The binder covers a patch of 2-amino-4-hydroxy-6-hydroxymethyldihydropteridine pyrophosphokinase, from a Deltaproteobacteria bacterium, where two helices and the adjoining loops and strand mix hydrophobic and charged side chains. All structures and binding effects described here are computed and await testing by experiment.

Target sequence: MVHEVVIGLGSNIRPETHLELAVKELESRFSVSRRSSWSRTEPVGITDQPDFFNGAVLLKTNLEQNALKRMLREIEDQMGRDRSLPKSGPRVIDLDILIWNREVVDEDYYERDFLRKGVAEILPDFEAN

Starting nanobody (VHH): QVQLVESGGGLVQAGDSLRLSCAASGRTDSIYTMGWFRQAPGKERERVASIFVRDGLTDYADSVKGRFTISRDNAKRTLYLQMNTLKPEDTAVYYCAAHEFPLRSYWGQGTQVTVSS

This is the structural model for those sequences.
Amino acid sequence: MVHEVVIGLGSNIRPETHLELAVKELESRFSVSRRSSWSRTEPVGITDQPDFFNGAVLLKTNLEQNALKRMLREIEDQMGRDRSLPKSGPRVIDLDILIWNREVVDEDYYERDFLRKGVAEILPDFEAN
Amino acid sequence: QVQLVESGGGLVQAGDSLRLSCAASGRTDSIYTMGWFRQAPGKERERVASIFVRDGLTDYADSVKGRFTISRDNAKRTLYLQMNTLKPEDTAVYYCAAHEFPLRSYWGQGTQVTVSS
Repeated sequence: MVHEVVIGLGSNIRPETHLELAVKELESRFSVSRRSSWSRTEPVGITDQPDFFNGAVLLKTNLEQNALKRMLREIEDQMGRDRSLPKSGPRVIDLDILIWNREVVDEDYYERDFLRKGVAEILPDFEAN
Repeated sequence: QVQLVESGGGLVQAGDSLRLSCAASGRTDSIYTMGWFRQAPGKERERVASIFVRDGLTDYADSVKGRFTISRDNAKRTLYLQMNTLKPEDTAVYYCAAHEFPLRSYWGQGTQVTVSS
């Protein structure tokens, strides 16, 4: 079964460099069809850190959701993400599944305008409930 | 550094099968993904199939799912693409690729597959 998936990307450590690297690493592994622009946002939680840049990509895969999550985690680890830091702190890269087959699977989508903006650029007809 | 050498392309009729091979040599221990891409005249190169080296999981483009099978023989360091039920729209140059972090890609020379109706 082929799944339609929206991946959210975020970074606040040299973000334009790291976001472009992450997109290209995704393109080397998956069929990426659309990508959004980058949006600058204030950090959530720990505010004593640089602003984030965020965006989204649209990809198709026949991997199951948990397998895709493991591959995304592997890319994050390769890029040097330090998981010993607080989850709301500075990060080289975040890669999260936001939408799985037109269903929202990350509740931050409802809370964060920048996530909705990125999704609207790549799925302009998408309506979440 | 990795070298990739492809073989198995050719001219076939619609409905026929072909098997492409890609022999890998050099230092392959840091390769995370191998795959097949194709490029038809006037089109962008597109992913056809991928195999994730660590887990052995496979992923396919919609247009080939169910018809093509990617596989890898670790002992021979060879990647295969079994292409069944070929269609004229499968006509393209097919490339073997191997990817290592960061953004290092190794490509074969390409092999032409032509499918006549």

Numbering is sequential along each chain and follows no antibody scheme. All mutations are in the binder, and each is made on the incumbent, the best design so far.

## Variant 1: S50→W

S50→W in CDR2 increases predicted affinity and becomes the incumbent. Serine only grazes target R29, whereas tryptophan hydrogen-bonds to the R29 backbone and rests against target F30. The indole probably helps by offering both a hydrogen-bond donor and a broad nonpolar face. Nearby, binder L57 takes over from D55 in contacting target M71.

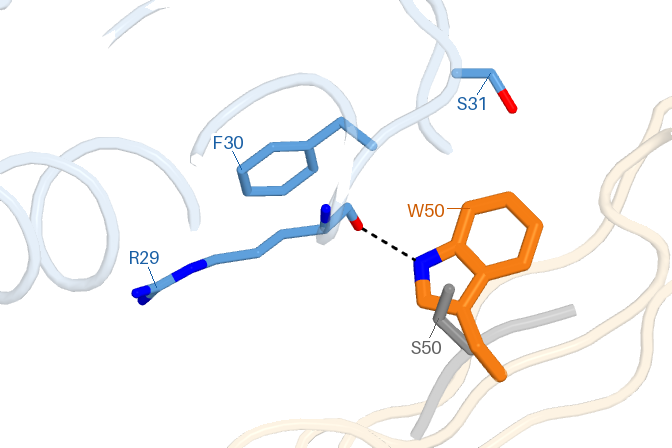
S50→W, with the old side chain in gray, the new one in orange and target R29, F30 and S31 in blue. These views use one predicted model apiece and draw its polar contacts as dashes; only those that persist from model to model count as bonds in the text.

## Variant 2: L103→Y

L103→Y in CDR3 is predicted to be severely damaging. Leucine lies along target L21, K24 and E25, with a backbone hydrogen bond to E25. Tyrosine may be too bulky for this helical face, although the variant cannot be placed reliably.

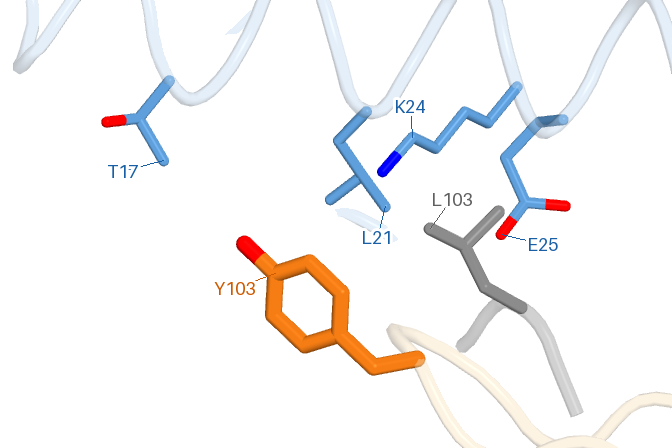
L103→Y beside target T17, L21, K24 and E25.

## Variant 3: D55→N

With D55→N in CDR2, the nanobody is far less likely to bind, by the model. In the incumbent, aspartate forms a salt bridge with target R70. Asparagine has a similar shape but is neutral, which suggests that the charge matters, though no dependable structure confirms this.

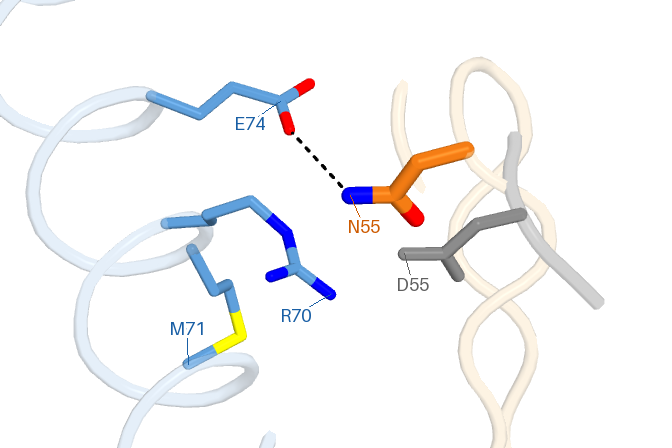
D55→N near target R70, M71 and E74.

## Variant 4: H99→W

H99→W in CDR3 sharply decreases predicted affinity. Histidine makes only a glancing contact with target S28, and the variant's binding mode is uncertain, so the contacts leave the loss unexplained. Light contact need not mean room for a larger ring.

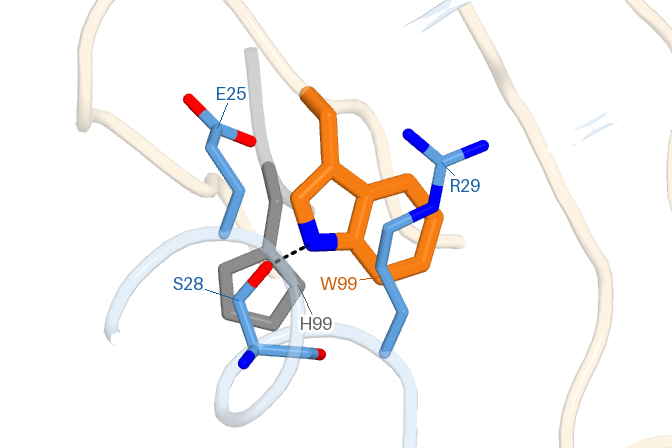
H99→W with target E25, S28 and R29.

## Variant 5: F52→Q

The F52→Q variant, altered in CDR2, is expected to be a much weaker binder. Phenylalanine nestles among target R29, F30, L63 and M71. Polar glutamine is probably a poor partner for this largely hydrophobic cluster, and the model finds no convincing arrangement for the complex.

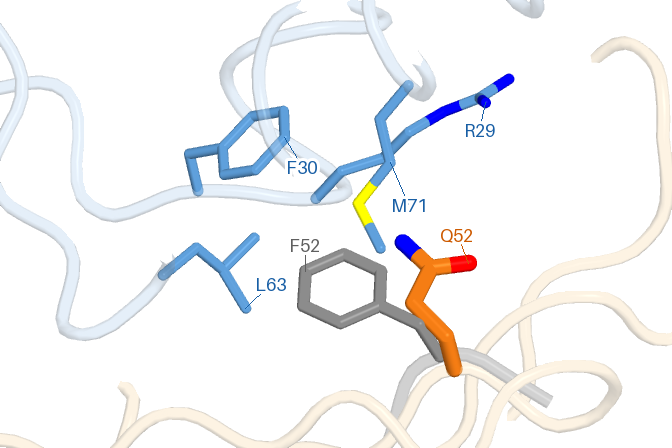
F52→Q laid onto the earlier design's pose, with target R29, F30, L63 and M71.

## Variant 6: D59→T

D59→T in CDR2 brings a large decrease in predicted affinity. Aspartate sits against target T61 and N62, hydrogen-bonding to T61 and the N62 backbone. The variant's placement is unresolved, but a branched, neutral threonine may be unable to reproduce the carboxylate's bonds.

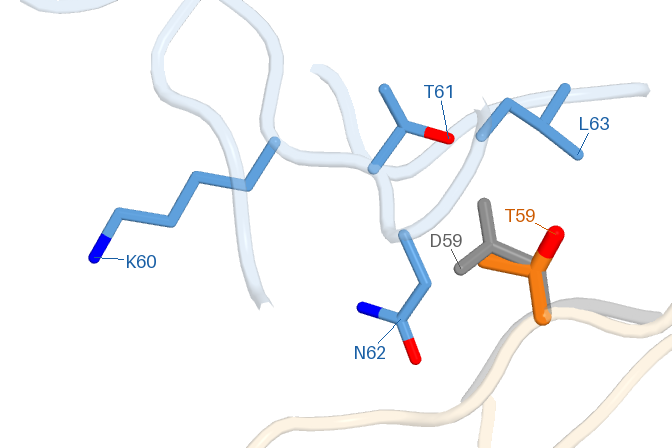
D59→T superimposed on the earlier design's pose, with target K60, T61, N62 and L63.

## Variant 7: D59→M

D59→M is also predicted to be highly damaging. Methionine is a poor hydrogen-bond partner for target T61 and N62, and again no trustworthy complex emerges. Losses with both a small polar residue and a long nonpolar one point to a specific role for aspartate.

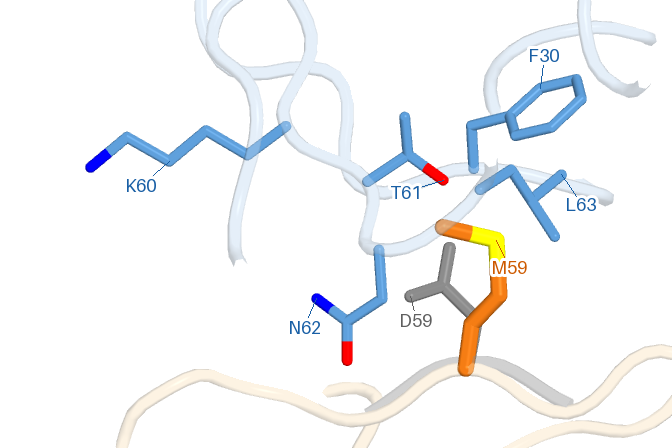
D59→M laid onto the earlier design's pose, with target F30 and K60 through L63.

## Variant 8: F101→T

F101→T in CDR3 makes binding much less likely, by the model. Phenylalanine spans two target helices, touching L21 and E25 on one and Q78 and M79 on the other. Threonine merely brushes target E25 and S28, and the nanobody docks differently, suggesting that the ring is an anchor.

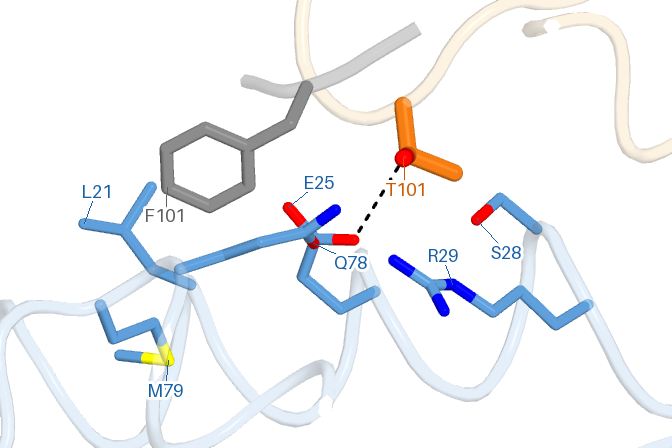
F101→T among target L21, E25, S28, R29, Q78 and M79.

## Variant 9: F52→M

With F52→M, predicted affinity decreases steeply. The nanobody shifts, and methionine meets target R70 and E74 instead of the hydrophobic cluster. Binder R47 and W50 lose hydrogen bonds to the target backbone, which new contacts, including a salt bridge from binder R54 to target D77, apparently cannot offset. Taken with F52→Q, this suggests a need for the ring's shape as well as its hydrophobicity.

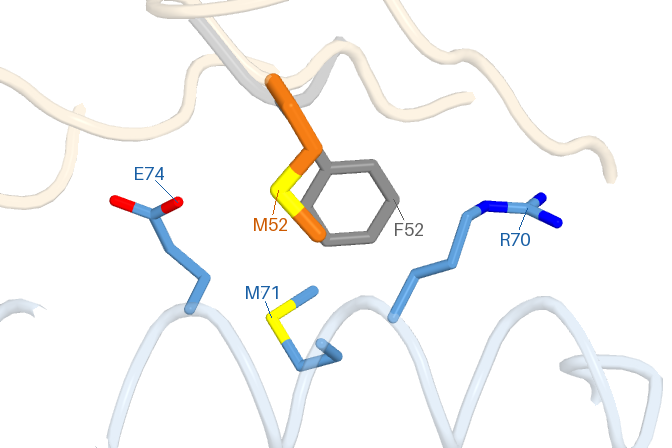
F52→M with target R70, M71 and E74, the old binder laid onto the new pose.

## Variant 10: F101→S

F101→S is expected to give a weaker binder. Serine keeps only a faint contact with target E25, and the binding orientation changes. Like threonine, it seems too small and polar to bridge the two helices.

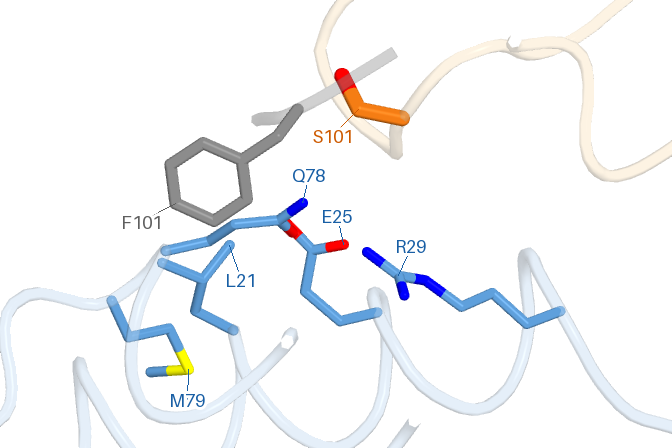
F101→S with target L21, E25, R29, Q78 and M79.

## Variant 11: S105→D

S105→D in CDR3 is predicted to be advantageous and joins W50 in the incumbent. Serine has no persistent target contact, and aspartate only skims target S28, so the benefit may be indirect. Binder H99 gains a hydrogen bond to target E25, while binder Y32 and R47 gain contacts with target E74 and F30, respectively.

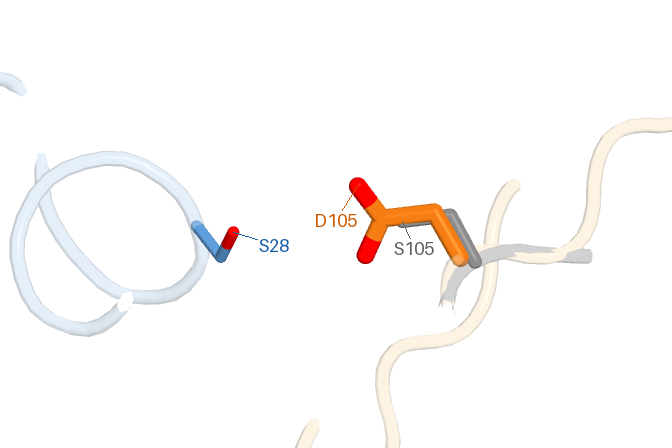
S105→D beside target S28.

## Variant 12: Y32→W

Y32→W in CDR1 greatly decreases predicted affinity. Both rings lie against target E74 and Q78, but only tyrosine hydrogen-bonds to Q78. Losing that bond while adding bulk against a polar surface may account for the drop.

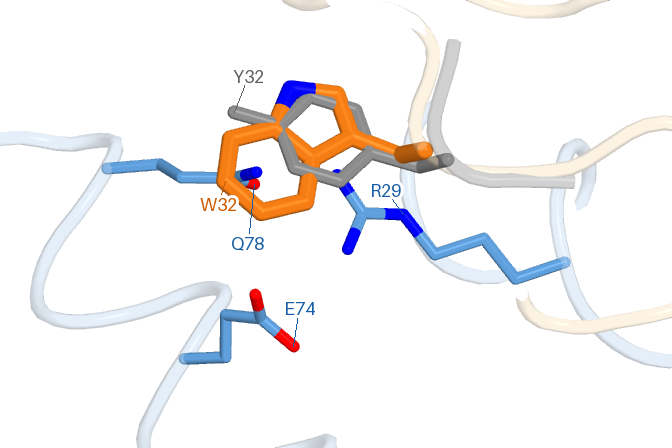
Y32→W near target R29, E74 and Q78.

## Variant 13: W50→S

The reversion W50→S is expected to yield a far weaker binder. Serine gives up the hydrogen bond to the target R29 backbone and the contacts with target F30 and S31, scarcely reaching S28 and R29. Binder R47 also trades its bonds to the backbone of target E27 and S28 for one to S31. Tryptophan thus appears to support neighbouring interactions as well as its own.

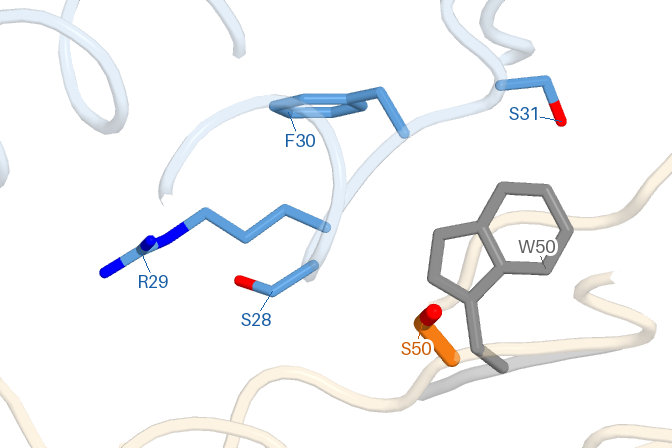
W50→S with target S28, R29, F30 and S31.

## Variant 14: L103→I

L103→I decreases predicted affinity. Isoleucine retains the contacts with target L21, K24 and E25, including the backbone hydrogen bond, so these do not explain the result. Alongside L103→Y, it hints that leucine's particular shape suits the site.

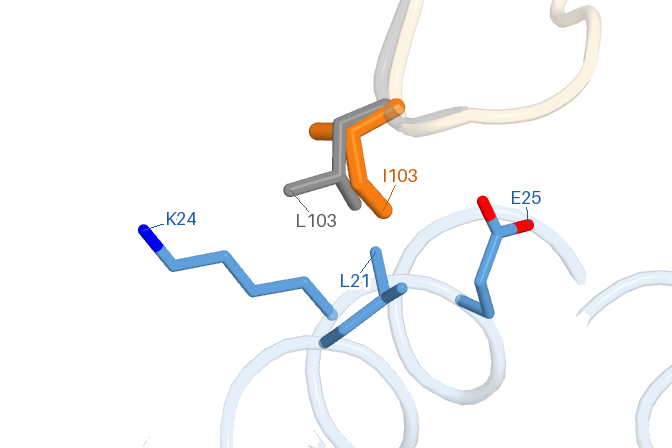
L103→I against target L21, K24 and E25.

## Variant 15: L57→A

L57→A in CDR2 leaves the nanobody much less likely to bind, by the model. Leucine leans on target L63, whereas alanine has only a marginal contact with target R70. The nanobody shifts, and its R47 and W50 lose their hydrogen bonds to the backbone of target E27 through R29. A modest hydrophobic contact may therefore help keep the wider interface aligned.

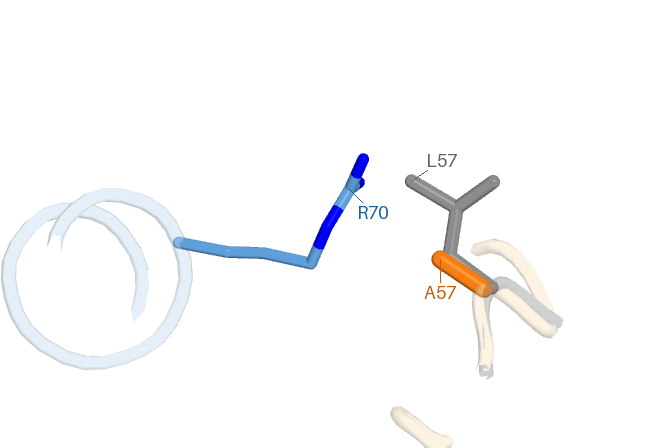
L57→A near target R70, with the old binder superimposed on the new pose.

## Variant 16: H99→R

H99→R is predicted to be very damaging. Histidine now hydrogen-bonds to target E25 and touches target S28. Arginine could in principle pair with E25, but the variant has no well-defined binding mode. Since tryptophan also fares badly, space here may be limited.

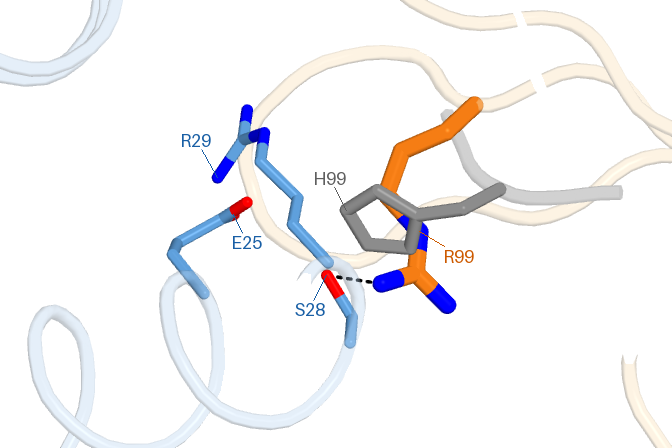
H99→R with target E25, S28 and R29.

## Variant 17: Y32→D

Y32→D is expected to make a stronger binder and is carried forward with W50 and D105. Aspartate exchanges tyrosine's contacts with target E74 and Q78 for a salt bridge to target R29, which binder H99 now also touches. The new ion pair, which tryptophan cannot offer, apparently outweighs both the lost Q78 hydrogen bond and the nearby negative charge of target E25.

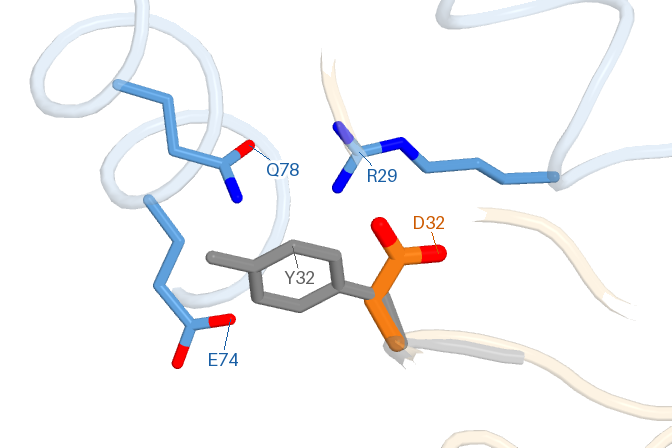
Y32→D beside target R29, E74 and Q78.

## Variant 18: F101→S

F101→S, repeated on the updated incumbent, strongly decreases predicted affinity. This time serine hydrogen-bonds to target E25 and Q78, but the ring's contacts with target L21 and M79 are gone, and binder L103 no longer rests against E25. New polar bonds seem a poor substitute for hydrophobic coverage here.

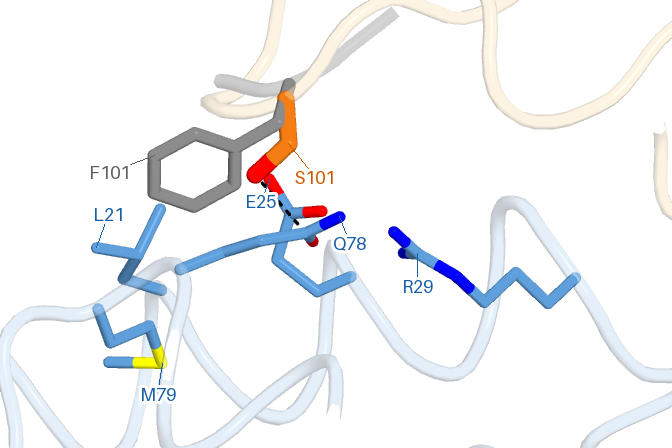
F101→S among target L21, E25, R29, Q78 and M79.

## The final design and what the target favors

The best design combines S50→W, S105→D and Y32→D. Its predicted affinity is far higher than that of the starting nanobody, and its interface is modelled with confidence.

Final sequence: QVQLVESGGGLVQAGDSLRLSCAASGRTDSIDTMGWFRQAPGKERERVAWIFVRDGLTDYADSVKGRFTISRDNAKRTLYLQMNTLKPEDTAVYYCAAHEFPLRDYWGQGTQVTVSS

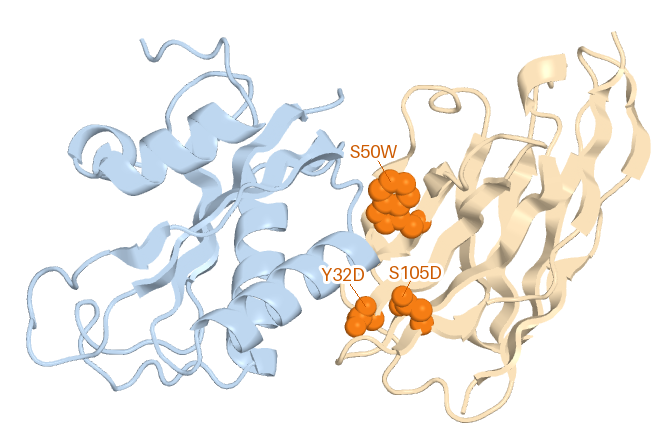
The final complex, with the target in pale blue, the binder in pale orange and the mutated side chains D32, W50 and D105 as orange spheres.

The predictions favor two aromatic anchors in the binder: F52 against target F30, L63 and M71, and F101 across the two helices. Each is supported by a leucine, L57 and L103 respectively. Binder W50 and framework R47 supply hydrogen-bond donors to the backbone of target E27 through R29.

Around this core, the model prefers aspartates in the binder: D32 for target R29, D55 for target R70, D59 for target T61 and N62, and D105, probably for an indirect effect. Histidine is preferred over the larger residues tried at binder position 99.

The predictions argue against shrinking the anchors, W50 or L57, replacing F52 with a flexible chain, reshaping L103, placing tryptophan at position 32, or removing the carboxylate from D55 or D59.